# Walking Through a Designed Interface: A Minibinder on a DUF6841 Domain Protein

## The two chains and the site

The target is a DUF6841 domain-containing protein from Pseudomonadota, and the binder is an 89-residue minibinder.

Target sequence: MATLQRLWSAVGILCFAGVVVADDEQTVVQTLDAYERAWSSHDAHAVAGFYYEPAMRVGKAGPAVRATRADQEAFFDGFIKGLLGRGYERSAWEAVEVRQLDAQSALASGITVRYRADGTVLERVAVTYGLWRTTDGWKIFWSTTHPTDTVLHFR

Starting binder sequence: DDDDDDIELLYDLYGYIQNLLDSGEVDDPDEREIYEKVAREVKEAIAKKGKKKGKDYVIQILKQALSYAEKHDSPELASFIEELLKLLQ

Predicted complex (target, then binder):
Amino acid sequence: MATLQRLWSAVGILCFAGVVVADDEQTVVQTLDAYERAWSSHDAHAVAGFYYEPAMRVGKAGPAVRATRADQEAFFDGFIKGLLGRGYERSAWEAVEVRQLDAQSALASGITVRYRADGTVLERVAVTYGLWRTTDGWKIFWSTTHPTDTVLHFR
Amino acid sequence: DDDDDDIELLYDLYGYIQNLLDSGEVDDPDEREIYEKVAREVKEAIAKKGKKKGKDYVIQILKQALSYAEKHDSPELASFIEELLKLLQ
């Protein structure tokens, strides 16, 4: 009996399963990496491009809907001006977890760290997103910022 | 001509305030209430904005917010609103 042939088959099966799962969630991760780069470029237009029309954001003053990317761009322009006045230079993901719910929808939750030009930490913020898959990629349709001790972990 | 840019100034102010409120940068309770009140009024103004007649309305909202910020010793908020008003003349 060919024992080496059977060991080969078991290894092959495991590899195939892992590849299929990673492809869809990897596209959400790639979207979040590109989104962070848009923030670090201080580009409100690019940031707004990651949003669905319409999208809701929950902040300290409560939920607000912006119907268009032009409205989002204007909002993020003001938001980025506030950040720049506080010494913001760039940000990076400290942690981010993604859970794809189906072919069209995903959740993400993570901690972004905002840095000053000298590399000191400006702030750490948890964010949680609902994303919808469009022909132009994954778009955020719902977002909230919140304390880091409430960041979500998907199991 | 078309005043699509005018509503964007209200969104710009709203985004500025949201960053400062989210960050905890405005931590004095009395000053936080000023920022929160302006944010609520701007949010309501955005929801009520009429179509092509928004410029005079936007100027009215910004001037009211400016007067409130000046009256309540919020000079950074007031300075930001003054810059927005300069864009409308």

Every structure and binding outcome described here is a computer prediction; nothing has been measured.

The target's site combines a helix, a loop and some neighboring strands. The helix supplies two aromatic rings, F75 and F79, small residues such as A74, G78 and G82, and charged D77, K81 and R86. Beside it, the loop from G59 to G62 offers exposed backbone and the positive K60, with R57 and A64 close by. E123 adds a negative charge near R86.

In the starting model, the binder's helix 1 does most of the work. Y14 and Q18 lie against the target's F75, Y16 sits over G78 and G82, and D22 forms a salt bridge with R57. From elsewhere in the binder, K43 on helix 2 reaches the target's loop and F80 on helix 4 touches K81.

## The loop after helix 1

The first variant is G24→P, in the loop just past helix 1. It is predicted to bind better than the starting design. G24 has no lasting contact with the target, whereas P24 rests against the target's E123. Nearby, S23 gains an H-bond to the target's R86, while E25 loses its salt bridge to that same arginine. Proline is more rigid than glycine, so a steadier loop may explain the gain. G24→P joins the running best.

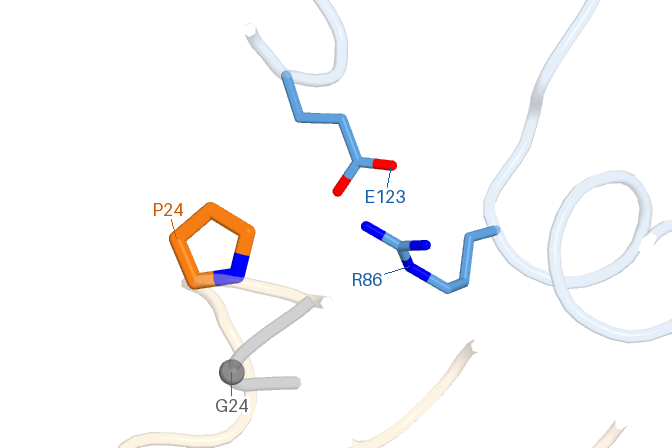
Close-up of G24→P, with the old side chain gray, the new one orange and the target's R86 and E123 blue. In every panel, a dashed line is a polar contact in that particular model; the text counts only contacts that most of the models share.

Two positions back, at the end of helix 1, the next variant is D22→I. The substitution is predicted to weaken binding severely. In the running best, D22 forms a salt bridge with the target's R57, an H-bond to T145 and a contact with F79. I22 keeps only the F79 contact. A likely reason is that an uncharged side chain leaves the target's arginine without its partner. The running best keeps D22.

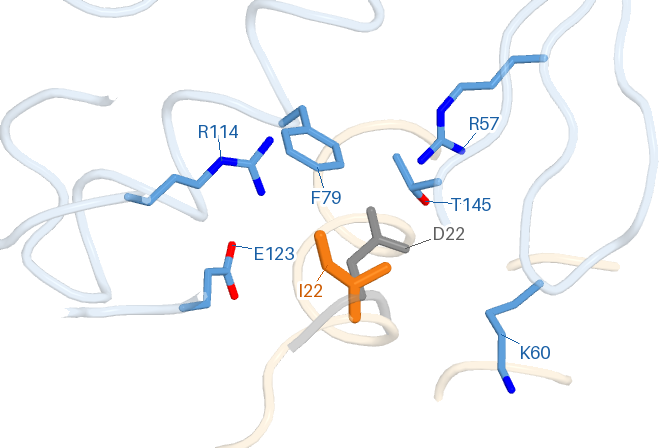
Close-up of D22→I beside the target's R57, K60, F79, R114, E123 and T145.

## The middle of helix 1

Y11→V + G15→A changes two positions one helical turn apart. The predicted effect is strongly negative, and the model no longer places the binder with any confidence. Before the change, Y11 lies against the target's R66, D71 and A74, while G15 sits close to F75, G78 and F79 with only light contact. Both substitutions alter size, one shrinking a side chain and the other adding to one, and this pair cannot show which does the damage. Neither is kept.

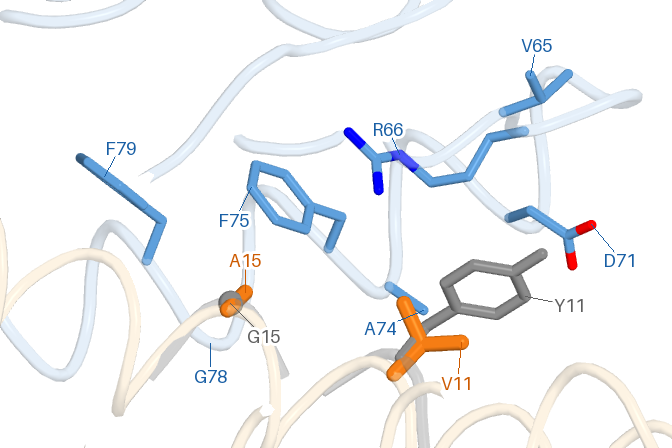
Close-up of Y11→V + G15→A near the target's V65, R66, D71, A74, F75, G78 and F79.

Between those two positions, D12→R reverses a charge. This variant outperforms the running best in silico. D12 has a salt bridge with the target's K81 and an H-bond to the backbone of G78, but it also sits close to D77, another negative charge. R12 gives up both of those bonds, forms a salt bridge with D77 and lies against A74. Replacing a repulsion with an attraction is the probable benefit. D12→R is carried forward alongside G24→P.

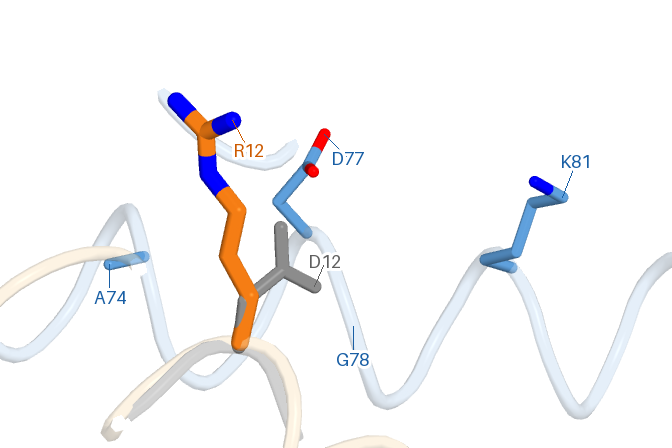
Close-up of D12→R and the target's A74, D77, G78 and K81.

## Helix 2 and the polar edge of helix 1

K43→L moves to helix 2, which faces the target's loop. Predicted affinity decreases. K43 makes H-bonds to the backbone of the target's A61 and P63 and also touches A64. L43 retains the A64 contact alone. Leucine cannot form side-chain H-bonds, so the loop's backbone probably loses a useful partner. K43 stays.

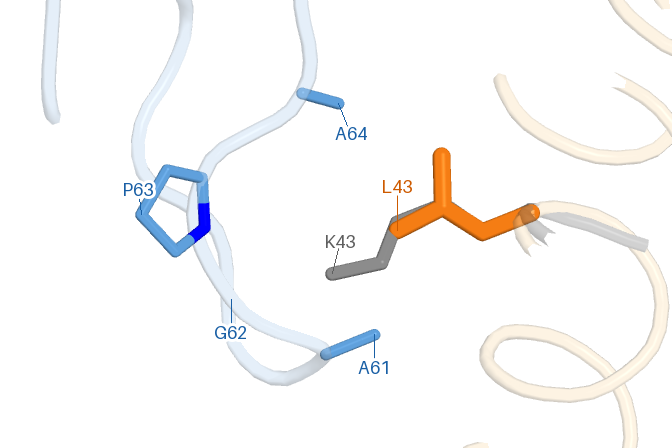
Close-up of K43→L at the target's A61, G62, P63 and A64.

Back on helix 1, Q18→I leaves predicted binding about level with the running best. Q18 bonds to the target's R57 and to the backbone of K60, and it lies against F75 and F79. I18 loses both H-bonds but keeps both aromatic contacts. Perhaps the greasier side chain gains enough beside the two rings to offset the lost polar bonds. With no clear advantage, the substitution is not adopted.

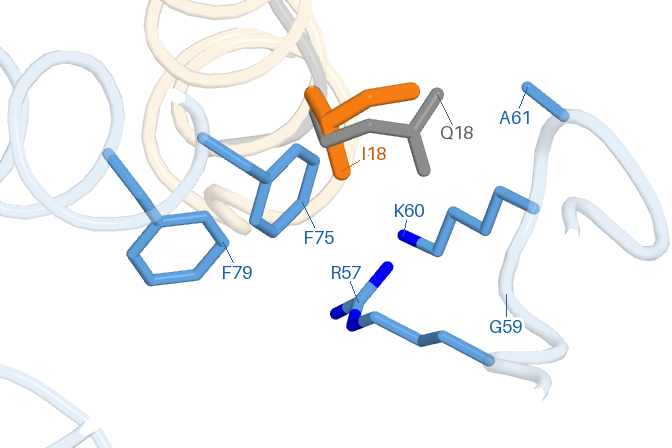
Close-up of Q18→I among the target's R57, G59, K60, A61, F75 and F79.

Y16→F + N19→D is predicted to bind worse. F16 touches the same target residues as Y16 did: G78, K81 and G82. At the other position, N19's H-bond to the target's R86 becomes a salt bridge from D19, which also bonds to the backbone of L83. However, D19 now lies close to the target's negative E123. That repulsion may contribute to the loss, although the pair does not separate the two effects. The running best is unchanged.

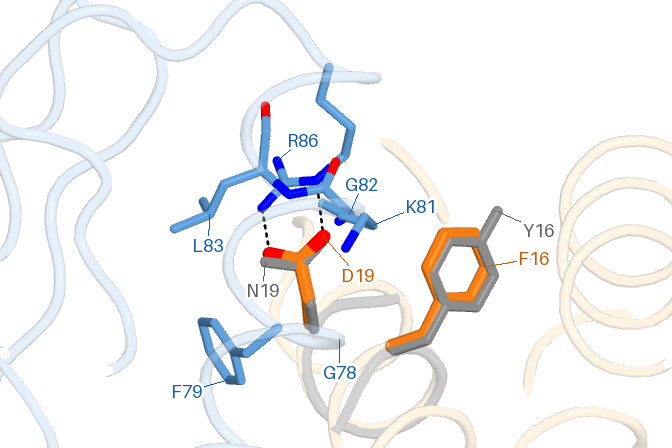
Close-up of Y16→F + N19→D with the target's G78, F79, K81, G82, L83 and R86.

## Along helix 1, from its start to its end

G15→V tests the glycine position by itself. The variant underperforms the running best by a wide margin in silico, and again the model finds no trustworthy placement. G15 has only hydrogen for a side chain and lies near the target's F75, G78 and F79. Valine's added bulk plausibly has no room there. G15 remains.

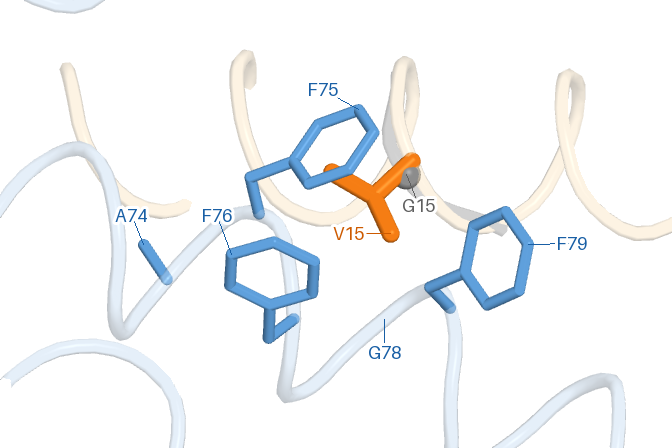
G15→V laid onto the earlier design's pose, near the target's A74, F75, F76, G78 and F79.

Toward the start of the helix, E8→V makes no appreciable difference to predicted binding. Both side chains touch the target's A74, and E8 has no charged partner on the target to lose, which fits the flat result. The running best retains E8.

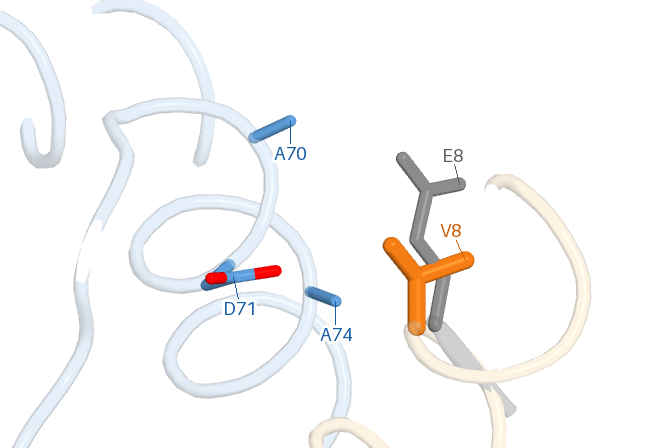
Close-up of E8→V facing the target's A70, D71 and A74.

L21→Y + Q64→N combines a change near the end of helix 1 with one on helix 3. Together they are predicted to strengthen binding. L21 touches the target's K60, and Y21 covers both K60 and A61. Neither Q64 nor N64 has a lasting contact with the target. The larger aromatic side chain is therefore the more visible candidate for the gain, but the two substitutions are never tested apart. Elsewhere, Y11 gains contact with the target's F75, and N19 bonds to the backbone of G82. Both substitutions enter the running best, joining G24→P and D12→R.

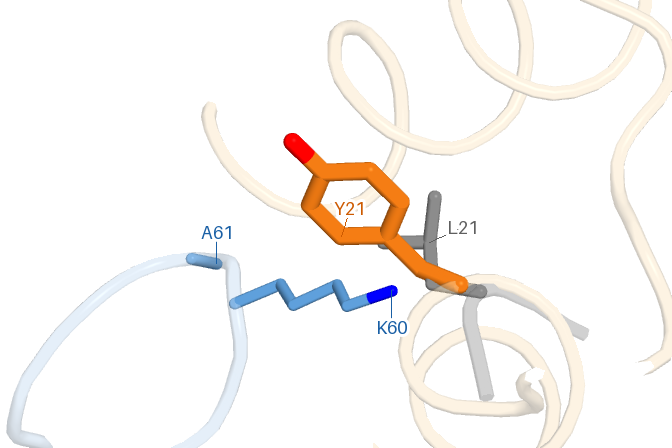
Close-up of L21→Y beside the target's K60 and A61.

## Charge at the loop edge

Q18→E returns to a position seen earlier, and here predicted affinity decreases. The contacts alone would suggest otherwise: E18 replaces an H-bond to the target's R57 with a salt bridge, keeps F75 and F79, and bonds to the backbone of K60 and A61. One possibility is that placing a full negative charge beside two aromatic rings costs more than the new bonds return. Q18 stays.

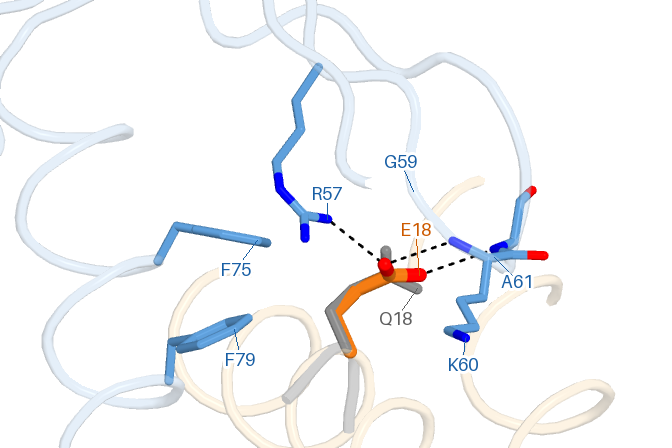
Close-up of Q18→E by the target's R57, G59, K60, A61, F75 and F79.

R32→K, on helix 2, is also predicted to bind worse. R32 sits near the target's K60, a pairing of like charges, while K32 has no lasting contact. Y11 also loses the target's F75, and D22 loses G59. Relieving a repulsion would be expected to help, so the contacts do not account for this result. R32 is retained.

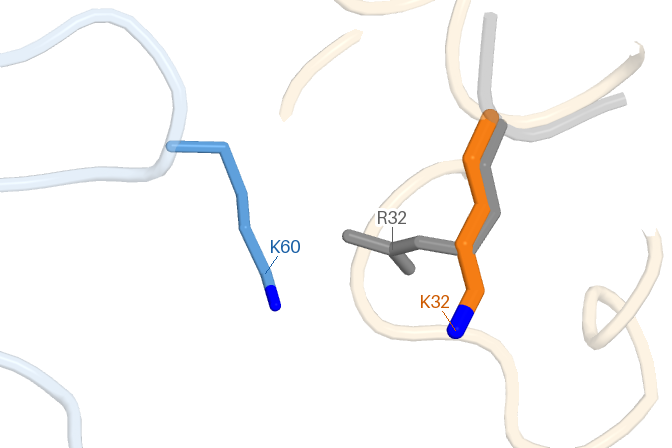
Close-up of R32→K near the target's K60.

## The helix face over F79 and R86

Y16→F + V26→I gives predicted binding on a par with the running best. F16 again keeps Y16's contacts with the target's G78, K81 and G82. In the loop, I26 makes fuller contact with R86 than V26 does, while Y11 loses F75. Since Y16 has no side-chain H-bond to the target, removing its hydroxyl may cost little. Neither substitution is carried forward.

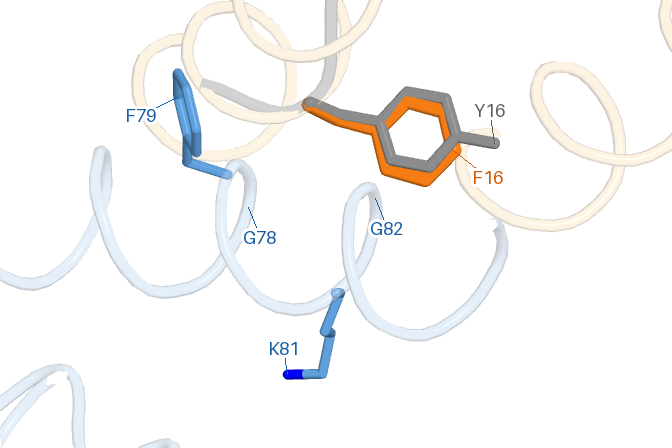
Close-up of Y16→F at the target's G78, F79, K81 and G82.

Y11→L + N19→S likewise produces no clear shift in predicted affinity. L11 still lies against the target's R66, D71 and A74 but loses F75. S19 keeps its contacts with F79, G82 and L83, and its backbone now bonds to R86 in place of the asparagine side chain. Leucine's remaining greasy bulk may be enough at position 11. The running best stands.

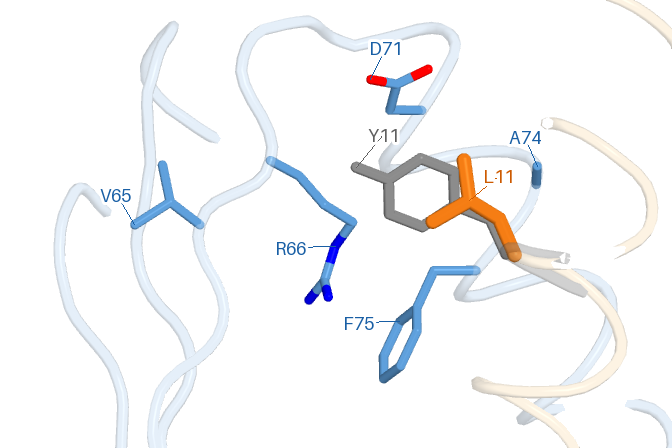
Close-up of Y11→L with the target's V65, R66, D71, A74 and F75.

N19→S + L20→Y is another near tie in silico. S19 behaves as in the previous variant, giving up its side-chain bonds to the target's R86 and to the backbone of G82. Y20 lies over G82 and R86, where L20 has only a glancing contact with R86. The added aromatic surface may balance the lost polar bonds. Neither substitution is adopted.

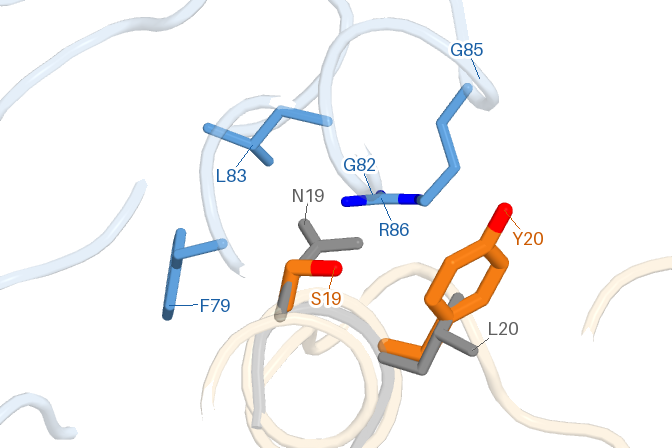
Close-up of N19→S + L20→Y around the target's F79, G82, L83, G85 and R86.

G15→F puts a large ring at the glycine position. It is predicted to weaken binding drastically, and the model has no reliable placement for the binder. As with valine, the simplest inference is a lack of space near the target's F75, G78 and F79. G15 is kept.

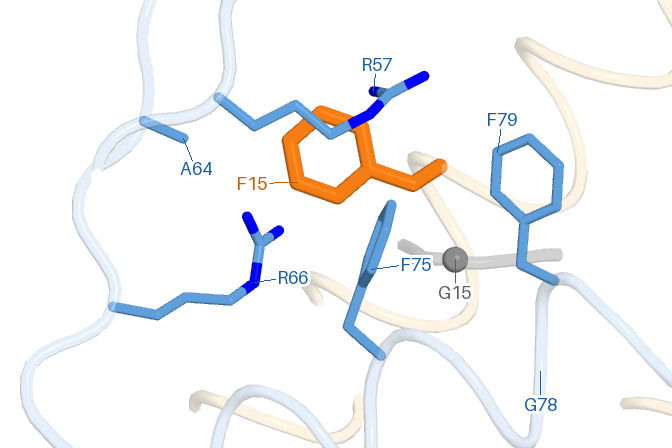
Close-up of G15→F among the target's R57, A64, R66, F75, G78 and F79.

## The finished complex

The best design overall carries G24→P, D12→R, L21→Y and Q64→N, and its predicted binding is far stronger than the starting design's.

Final binder sequence: DDDDDDIELLYRLYGYIQNLYDSPEVDDPDEREIYEKVAREVKEAIAKKGKKKGKDYVIQILKNALSYAEKHDSPELASFIEELLKLLQ

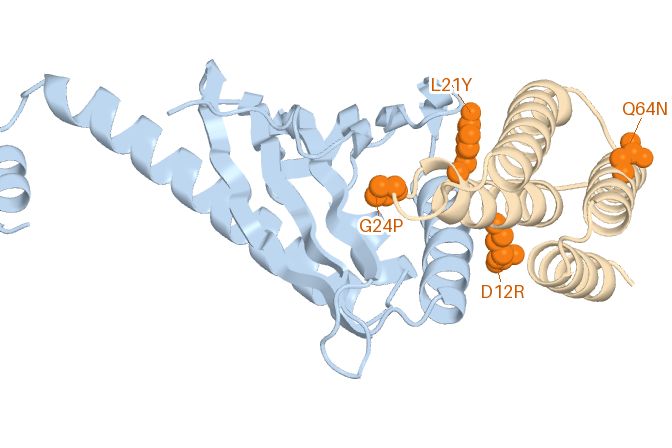
The whole final complex, with the target pale blue, the binder pale orange and the side chains that differ from the start shown as orange spheres.

## What this target wants from a binder

The predictions favor a binder that lays one helix along the target's F75–R86 helix and reaches the neighboring loop from its far end. Position 15 should remain glycine: valine and phenylalanine each fail badly alone, and alanine fails in a pair. Position 12 suits a positive side chain facing the target's D77. Position 22 needs a negative one for R57, since isoleucine there is very costly.

Near the target's loop, lysine at 43 is preferred over leucine, probably for its H-bonds to the backbone. Tyrosine at 21 is a promising cover for K60 and A61, though its benefit is tied to the Q64→N change. Proline at 24 is favored in the connecting loop.

Position 18 should stay neutral: glutamine and isoleucine perform alike, while glutamate does worse despite its salt bridge. At 19, asparagine is a sound choice. Serine appears only in pairs that break even, and aspartate only in a pair that loses. Positions 8, 11 and 16 look more forgiving, with valine at 8 tolerated alone and leucine at 11 and phenylalanine at 16 tolerated within pairs. Arginine at 32 is worth keeping, although its contacts do not show why.

The main things to avoid are bulk at 15, lost charge at 22 and negative charge placed near the target's own acids. A new salt bridge, as Q18→E shows, does not guarantee stronger predicted binding.